# Side-chain substitutions in a minibinder against a mobilization protein

The surface covered by the binder is a largely helical stretch of a mobilization protein from *Zooshikella ganghwensis*. It is rich in lysine and arginine toward its N-terminal end, while leucine, valine, isoleucine and phenylalanine line much of the remainder. The binder, 84 residues long, meets it with its first, second and fourth helices and a loop.

The target sequence, possibly a single domain of the protein, is: MASEEVDQRLQKLKEKEKQLKAQIQAAEARVKEKQRKVETRQKIILGGAVLSLLKNEKNEAFKQQLLAKLNAIVTREADRKTLGLS

The starting binder is: SNERFLIELLDFIPEAGNHSAAIHLTQAAAGGVDSDDVRRAAERLVRAIREGGSSDELKRHVREFARILFAGIPRSVEEAEANN

A model of the two together, with the target as the first chain:
């Protein structure tokens, strides 16, 4: 009787541990998803602002300086192709 | 990171002498976020650019603006749930 009750309590605790681990993993996934959404929105905002500067800037010397700076700091090949960088 | 990218541009543009482009970038980045904290930080940076502060002073304002603008990224479960 006492040994069977201890075994049942241990099994119940193991099931609760499994449930808690699953809840933690789900919460971590939600955090990562929100991080990705915020980062994507920020990229859209920054990309829009930079493209606006390149499109609307009338000073050709400054445009070339800005393009040179972008060429130095944009390293991902896909981003470079999108912006027309060498 | 997006934060580093913005900081590098906002450091560069005033050094290149184009204060109006720096203000434009600041306002465009701030305008994409509905936050009073971001708006106020943008106004402080814009004022610093217009007043022609020292290079170090401008860099401090750029970093403050970037920090506040990017603070909306959740770093923990509590922040993610509070931001839902």
């Amino acid at each position: 009787m006492a040994s069977e009750e201890v075994d049942q309590r241990l099994q119940k605790l193991k099931e609760k541990e499994k449930q808690l681990k699953a809840q933690i993993q789900a919460a971590e996934a939600r955090v990562k998803e929100k991080q990705r959404k915020v980062e994507t929105r920020q990229k859209i905002i920054l990309g829009g602002a930079v493209l606006s500067l390149l499109k609307n800037e009338k000073n050709e010397a400054f445009k070339q300086q800005l393009l040179a700076k972008l060429n130095a700091i944009v390293t991902r090949e896909a981003d470079r192709k999108t912006l027309g960088l060498s | 990171s997006n934060e580093r990218f913005l900081i590098e541009l906002l450091d560069f543009i005033p050094e290149a002498g184009n204060h109006s482009a720096a203000i434009h970038l600041t306002q465009a980045a701030a305008g994409g976020v509905d936050s009073d904290d971001v708006r106020r930080a943008a106004e402080r940076l814009v004022r610093a650019i217009r007043e022609g502060g020292s290079s170090d002073e401008l860099k401090r304002h750029v970093r403050e603006f970037a920090r506040i603008l990017f603070a909306g990224i959740p770093r923990s479960v509590e922040e993610a749930e509070a931001n839902n």

All structures and binding changes described here are computed predictions, not experimental observations. Each variant is built from, and compared with, the current lead, which at first is the starting binder. Substitutions always refer to the binder.

## 1. F12I

F12, in the first helix, lies against the target's Q65, L66 and K69. In essence, F12I reduces predicted binding. The variant cannot be placed reliably on the target, so its contacts are unknown. Isoleucine is hydrophobic but shorter and β-branched, and probably cannot cover the surface that a flat ring spans.

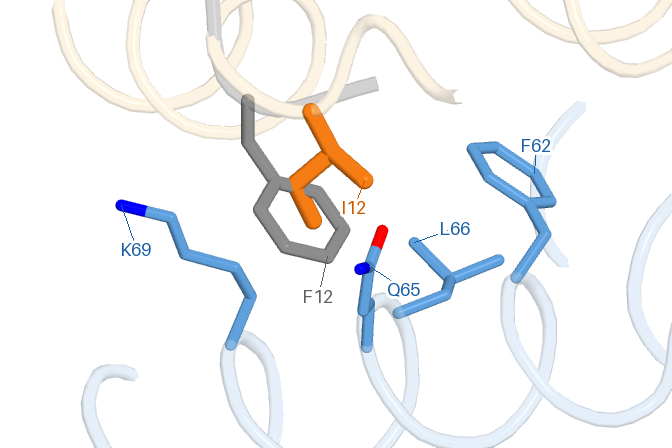
F12I beside the target's F62, Q65, L66 and K69, with the old side chain gray, the new one orange and target residues blue. The close-ups each come from a single predicted structure, whose polar contacts are dashed; some don't hold up in repeat predictions, and the text doesn't count them.

## 2. A21M and A80W

A21, in the second helix, touches the target's F62, and A80, in the fourth, touches its V31. The double variant is predicted to bind less avidly than the current lead, and no dependable complex emerges. Both substitutions put a large side chain in place of a methyl group, so crowding is plausible at either site.

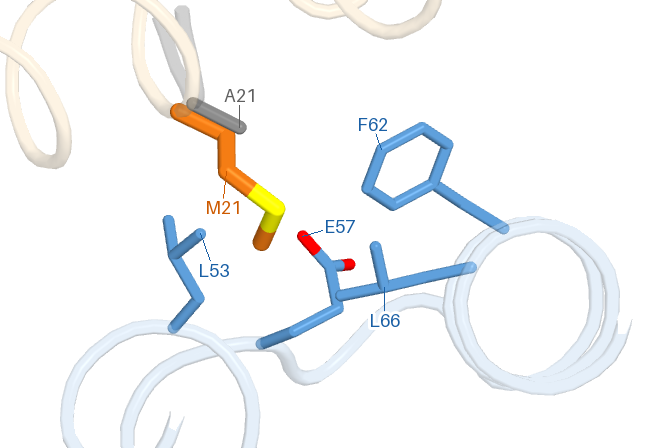
A21M among the target's L53, E57, F62 and L66.

## 3. E8F and E81D

E8, in the first helix, forms a salt bridge with the target's K69 and rests on its I73. E81, in the fourth, pairs with the target's R30. With E8F and E81D, the modelled binder engages the target less readily, and its position is uncertain. Phenylalanine cannot pair with lysine, and aspartate keeps the charge but shortens its reach; either could contribute.

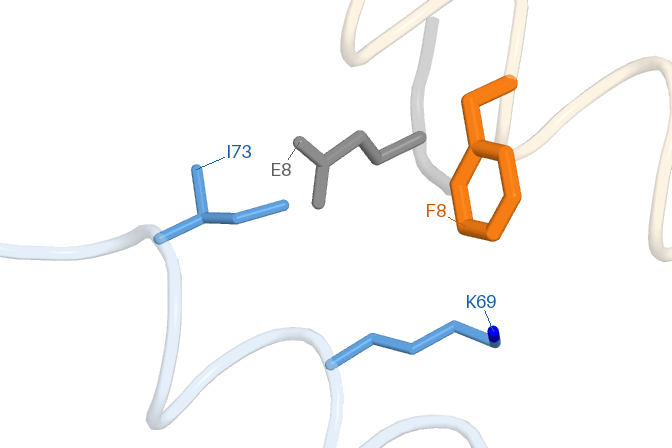
E8F next to the target's K69 and I73.

## 4. E8M and A21V

This pair replaces the binder's acidic partner for the target's K69 and the alanine beside the target's F62. Its net effect is to weaken predicted binding, again without a trustworthy arrangement of the chains. Methionine has no charge to offer the lysine, while valine adds branching close to the backbone. The two effects cannot be separated here.

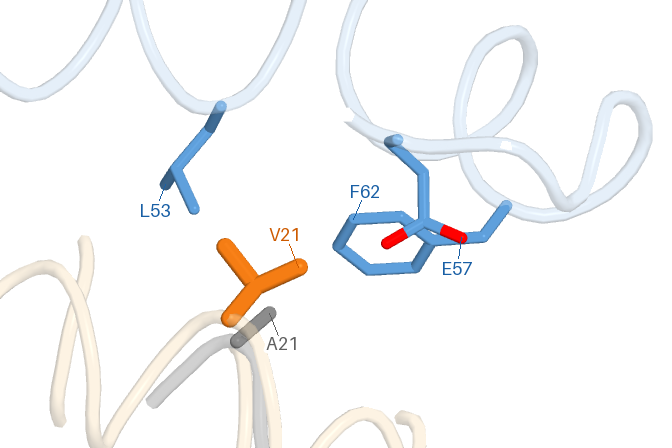
A21V near the target's L53, E57 and F62, with the variant superimposed on the earlier design's pose.

## 5. L6Y

L6, in the first helix, makes a nonpolar contact with the target's L46. The L6Y variant is expected to bind less tightly than the current lead. No convincing binding mode is found, but a rigid ring tipped with a hydroxyl may be a poor match for a site where leucine meets leucine.

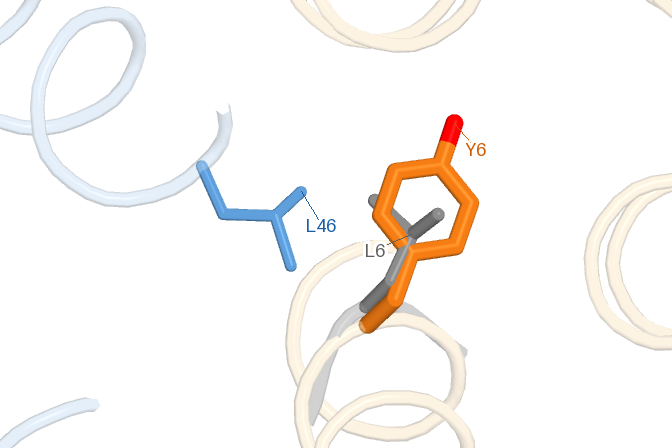
L6Y and the target's L46.

## 6. A80Q and E81D

These neighbours in the fourth helix contact the target's V31 and R30, respectively. Carrying both substitutions, the binder is predicted to bind far more readily, and this variant becomes the current lead.

Q80 makes no persistent contact, while D81 forms a salt bridge with the target's K37. The binder's P74 leaves the target's K34 and Q35, and V77 leaves its A27. Elsewhere, the binder's H24, L25 and I73 gain contacts with the target's N56, V50 and I45, respectively. The fourth helix appears to settle differently, perhaps allowing closer packing across the site. Neither substitution has been tested alone, so the gain belongs to the pair.

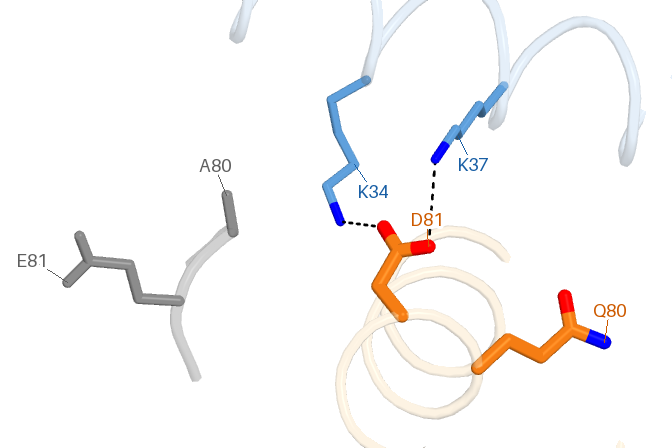
E81D and A80Q with the target's K34 and K37, the old binder overlaid on the new pose.

## 7. L25N

L25, in the second helix, sits against the target's A49 and V50. The chief result of L25N is a steep fall in predicted binding, with no well-defined complex. Neither target side chain can hydrogen-bond to an amide, so asparagine would probably give up its bound water without compensation.

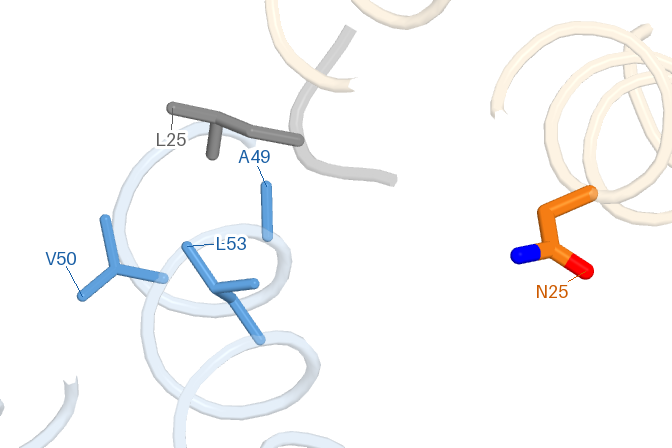
L25N facing the target's A49, V50 and L53, with the variant placed on the earlier design's pose.

## 8. L9M and A29S

L9, in the first helix, contacts the target's L70 and I73, whereas A29, in the second, only grazes its I45 and A49. This variant is predicted to bind much less avidly than the current lead, and its placement is unresolved. Methionine trades a branched shape for a flexible chain, and serine brings a hydroxyl near nonpolar groups. Either might disturb the fit.

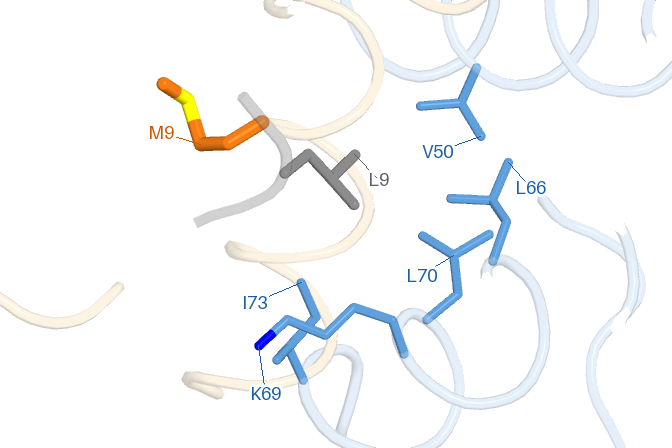
L9M among the target's V50, L66, K69, L70 and I73, with the variant superimposed on the earlier design's pose.

## 9. N2H and N18L

In the current lead, N2, at the start of the first helix, hydrogen-bonds to the target's Q42 and touches its L46. The loop residue N18 hydrogen-bonds to the target's E57 and touches its F62. With N2H and N18L, the binder is expected to associate far less readily, and no reliable structure of the complex results. Leucine cannot keep the bond to E57, and histidine alters the geometry offered to Q42, though their shares of the loss are unknown.

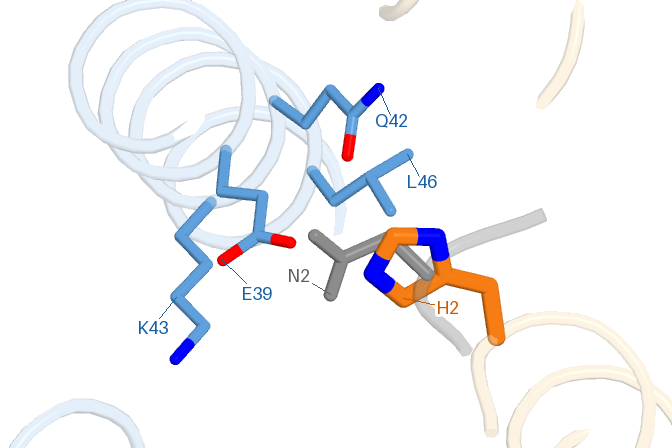
N2H near the target's E39, Q42, K43 and L46, with the variant overlaid on the earlier design's pose.

## 10. L6I and G32F

L6 rests on the target's L46, and G32, in the second helix, hydrogen-bonds through its backbone to the target's R41. Together, the substitutions sharply reduce predicted binding and leave the docking uncertain. A ring may not fit where the backbone approaches the target so closely, but moving the branch point at position 6 could also be costly.

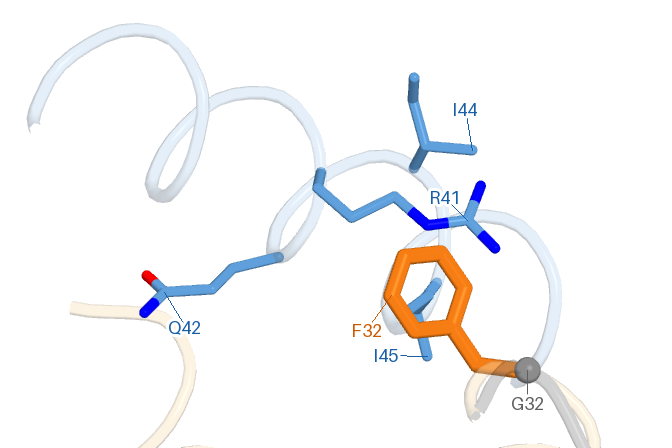
G32F beside the target's R41, Q42, I44 and I45, with the variant placed on the earlier design's pose.

## 11. A21V

The alanine against the target's F62 is now replaced on its own. The A21V variant is predicted to bind far less avidly than the current lead and has no secure position on the target. Valine alone is therefore enough to impair this lead in the model. Together with the earlier variants containing methionine or valine here, this suggests room for little more than a methyl group.

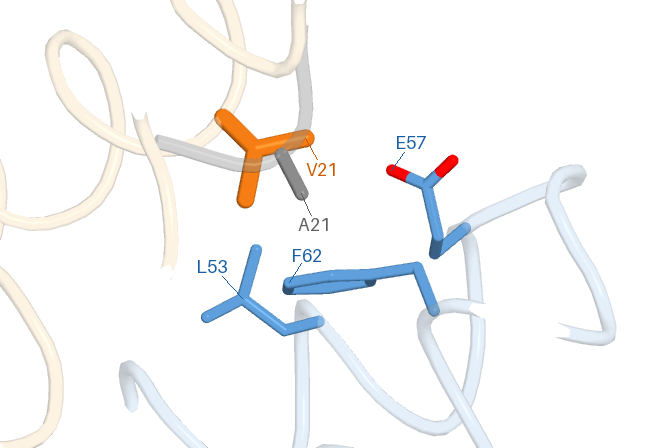
A21V alongside the target's L53, E57 and F62.

## 12. F5Y and H24F

F5, in the first helix, contacts the target's L46, V50, L70, I73 and V74. H24, in the second, hydrogen-bonds to the target's S52 and lies against its L53 and N56. So substituted, the binder is computed to bind much less readily.

Y5 retains the target's L70, I73 and V74 but loses L46 and V50. F24 touches the target's A49, S52 and L53, without the hydrogen bond or the N56 contact. The binder's N2 also loses its hold on the target's Q42 and L46. The added hydroxyl may displace the first helix, although the missing histidine bond could matter as well.

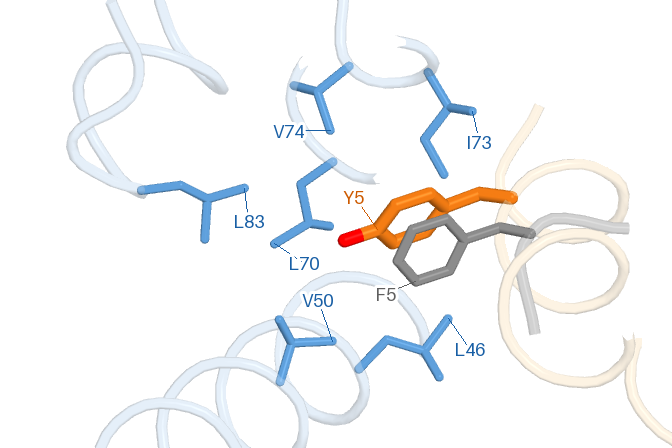
F5Y among the target's L46, V50, L70, I73, V74 and L83.

## 13. D37E

The binder's D37 lies in the third helix and has no lasting contact with the target. The effect of D37E is to lower predicted binding. E37 likewise stays clear of the target, yet the salt bridge between the binder's D81 and the target's K37 disappears. The contacts do not explain how this substitution acts at a distance.

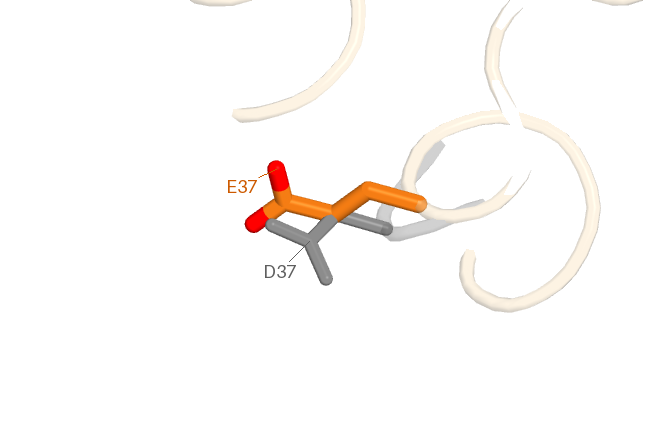
D37E, with no target residue near enough to be drawn.

## 14. L25S

This substitution returns to the leucine covering the target's A49 and V50. The L25S variant is expected to bind far more weakly than the current lead, and yields no credible complex. Serine and asparagine differ in size, but both are polar, which points to lost hydrophobic packing as the shared cause.

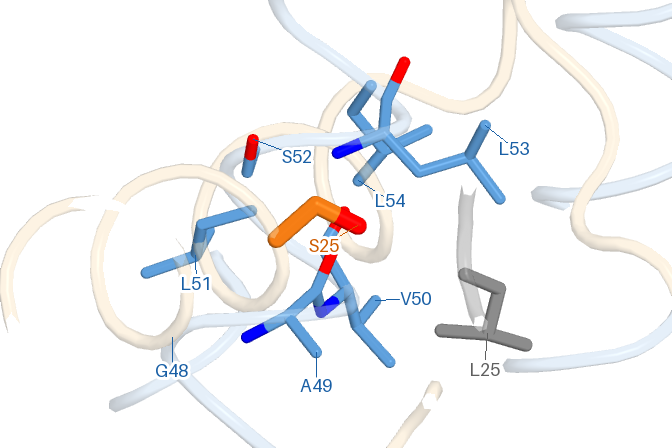
L25S opposite the target's G48 through L54, with the variant superimposed on the earlier design's pose.

## 15. D81N

D81 forms the salt bridge with the target's K37, and asparagine is its uncharged counterpart. With D81N, the binder is predicted to bind about as before, and the current lead is retained. N81 loses the bridge and only brushes the target's K34. The ion pair thus seems dispensable, making it an unlikely sole explanation for either the gain in variant 6 or the loss in variant 13.

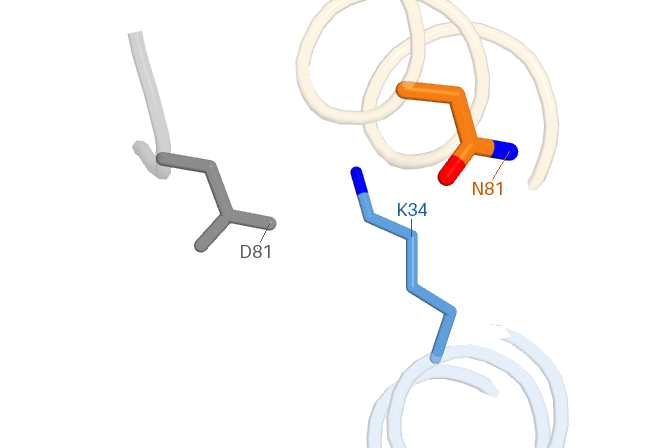
D81N and the target's K34, with the old binder overlaid on the new pose.

## 16. P74E

P74, in the fourth helix, touches the target's V38 in the current lead. What P74E does is improve predicted binding, and the substitution is kept. E74 preserves the V38 contact while also lying along the target's K34 and forming a salt bridge with it. Glutamate probably suits this basic stretch because its methylene groups can pack while its carboxylate reaches the lysine. Removing proline may also ease the helical backbone.

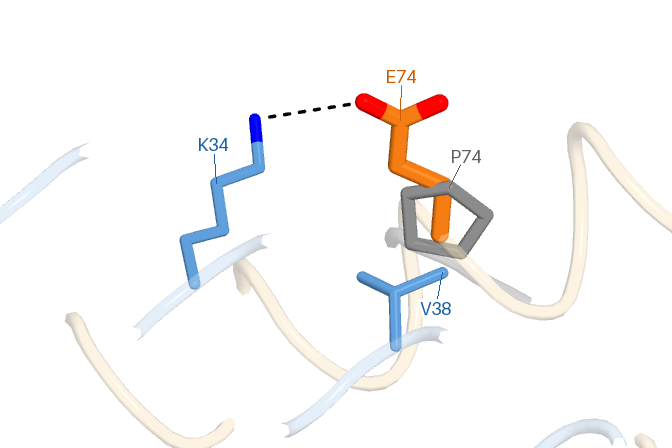
P74E with the target's K34 and V38.

## What the target asks of a binder

The best design overall carries P74E, A80Q and E81D. It is predicted to bind far better than the starting binder, with a confidently modelled interface.

Its sequence is: SNERFLIELLDFIPEAGNHSAAIHLTQAAAGGVDSDDVRRAAERLVRAIREGGSSDELKRHVREFARILFAGIERSVEEQDANN

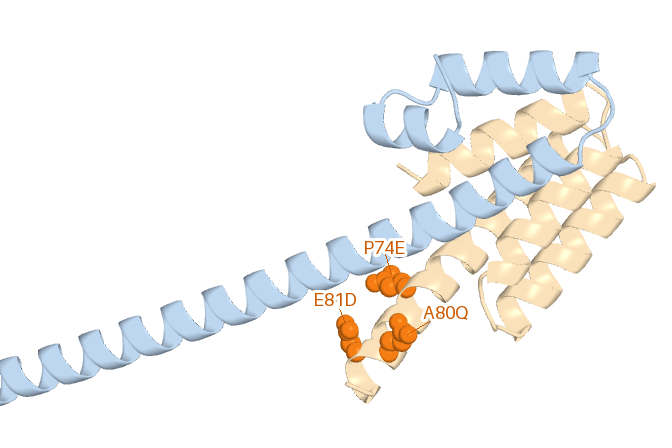
The final complex, with the target pale blue, the binder pale orange and side chains that differ from the start as orange spheres.

The predictions favor a closely fitted hydrophobic core. The binder's F5, L6 and L9 cover the target's patch of L46, V50, L70 and I73, while F12 spans its Q65, L66 and K69. Single substitutions support keeping an aromatic ring at position 12, leucine at 6 and 25, and a small alanine at 21, against the target's F62.

Around this core, the modelled interface pairs the binder's N2, E8, N18 and H24 with the target's Q42, K69, E57 and S52, respectively. These polar residues seem worth retaining, although each was changed only alongside another substitution, as were F5, L9 and G32.

The gains in predicted binding come from the fourth helix, which faces the target's basic stretch. Here the predictions favor Q80 together with aspartate or asparagine at 81, and glutamate at 74, which joins the binder's E78 in pairing with the target's K34. They disfavor polar side chains at 25, added bulk at 21, tyrosine at 6 and isoleucine at 12, and they caution that even a conservative substitution away from the interface, such as D37E, can carry a cost.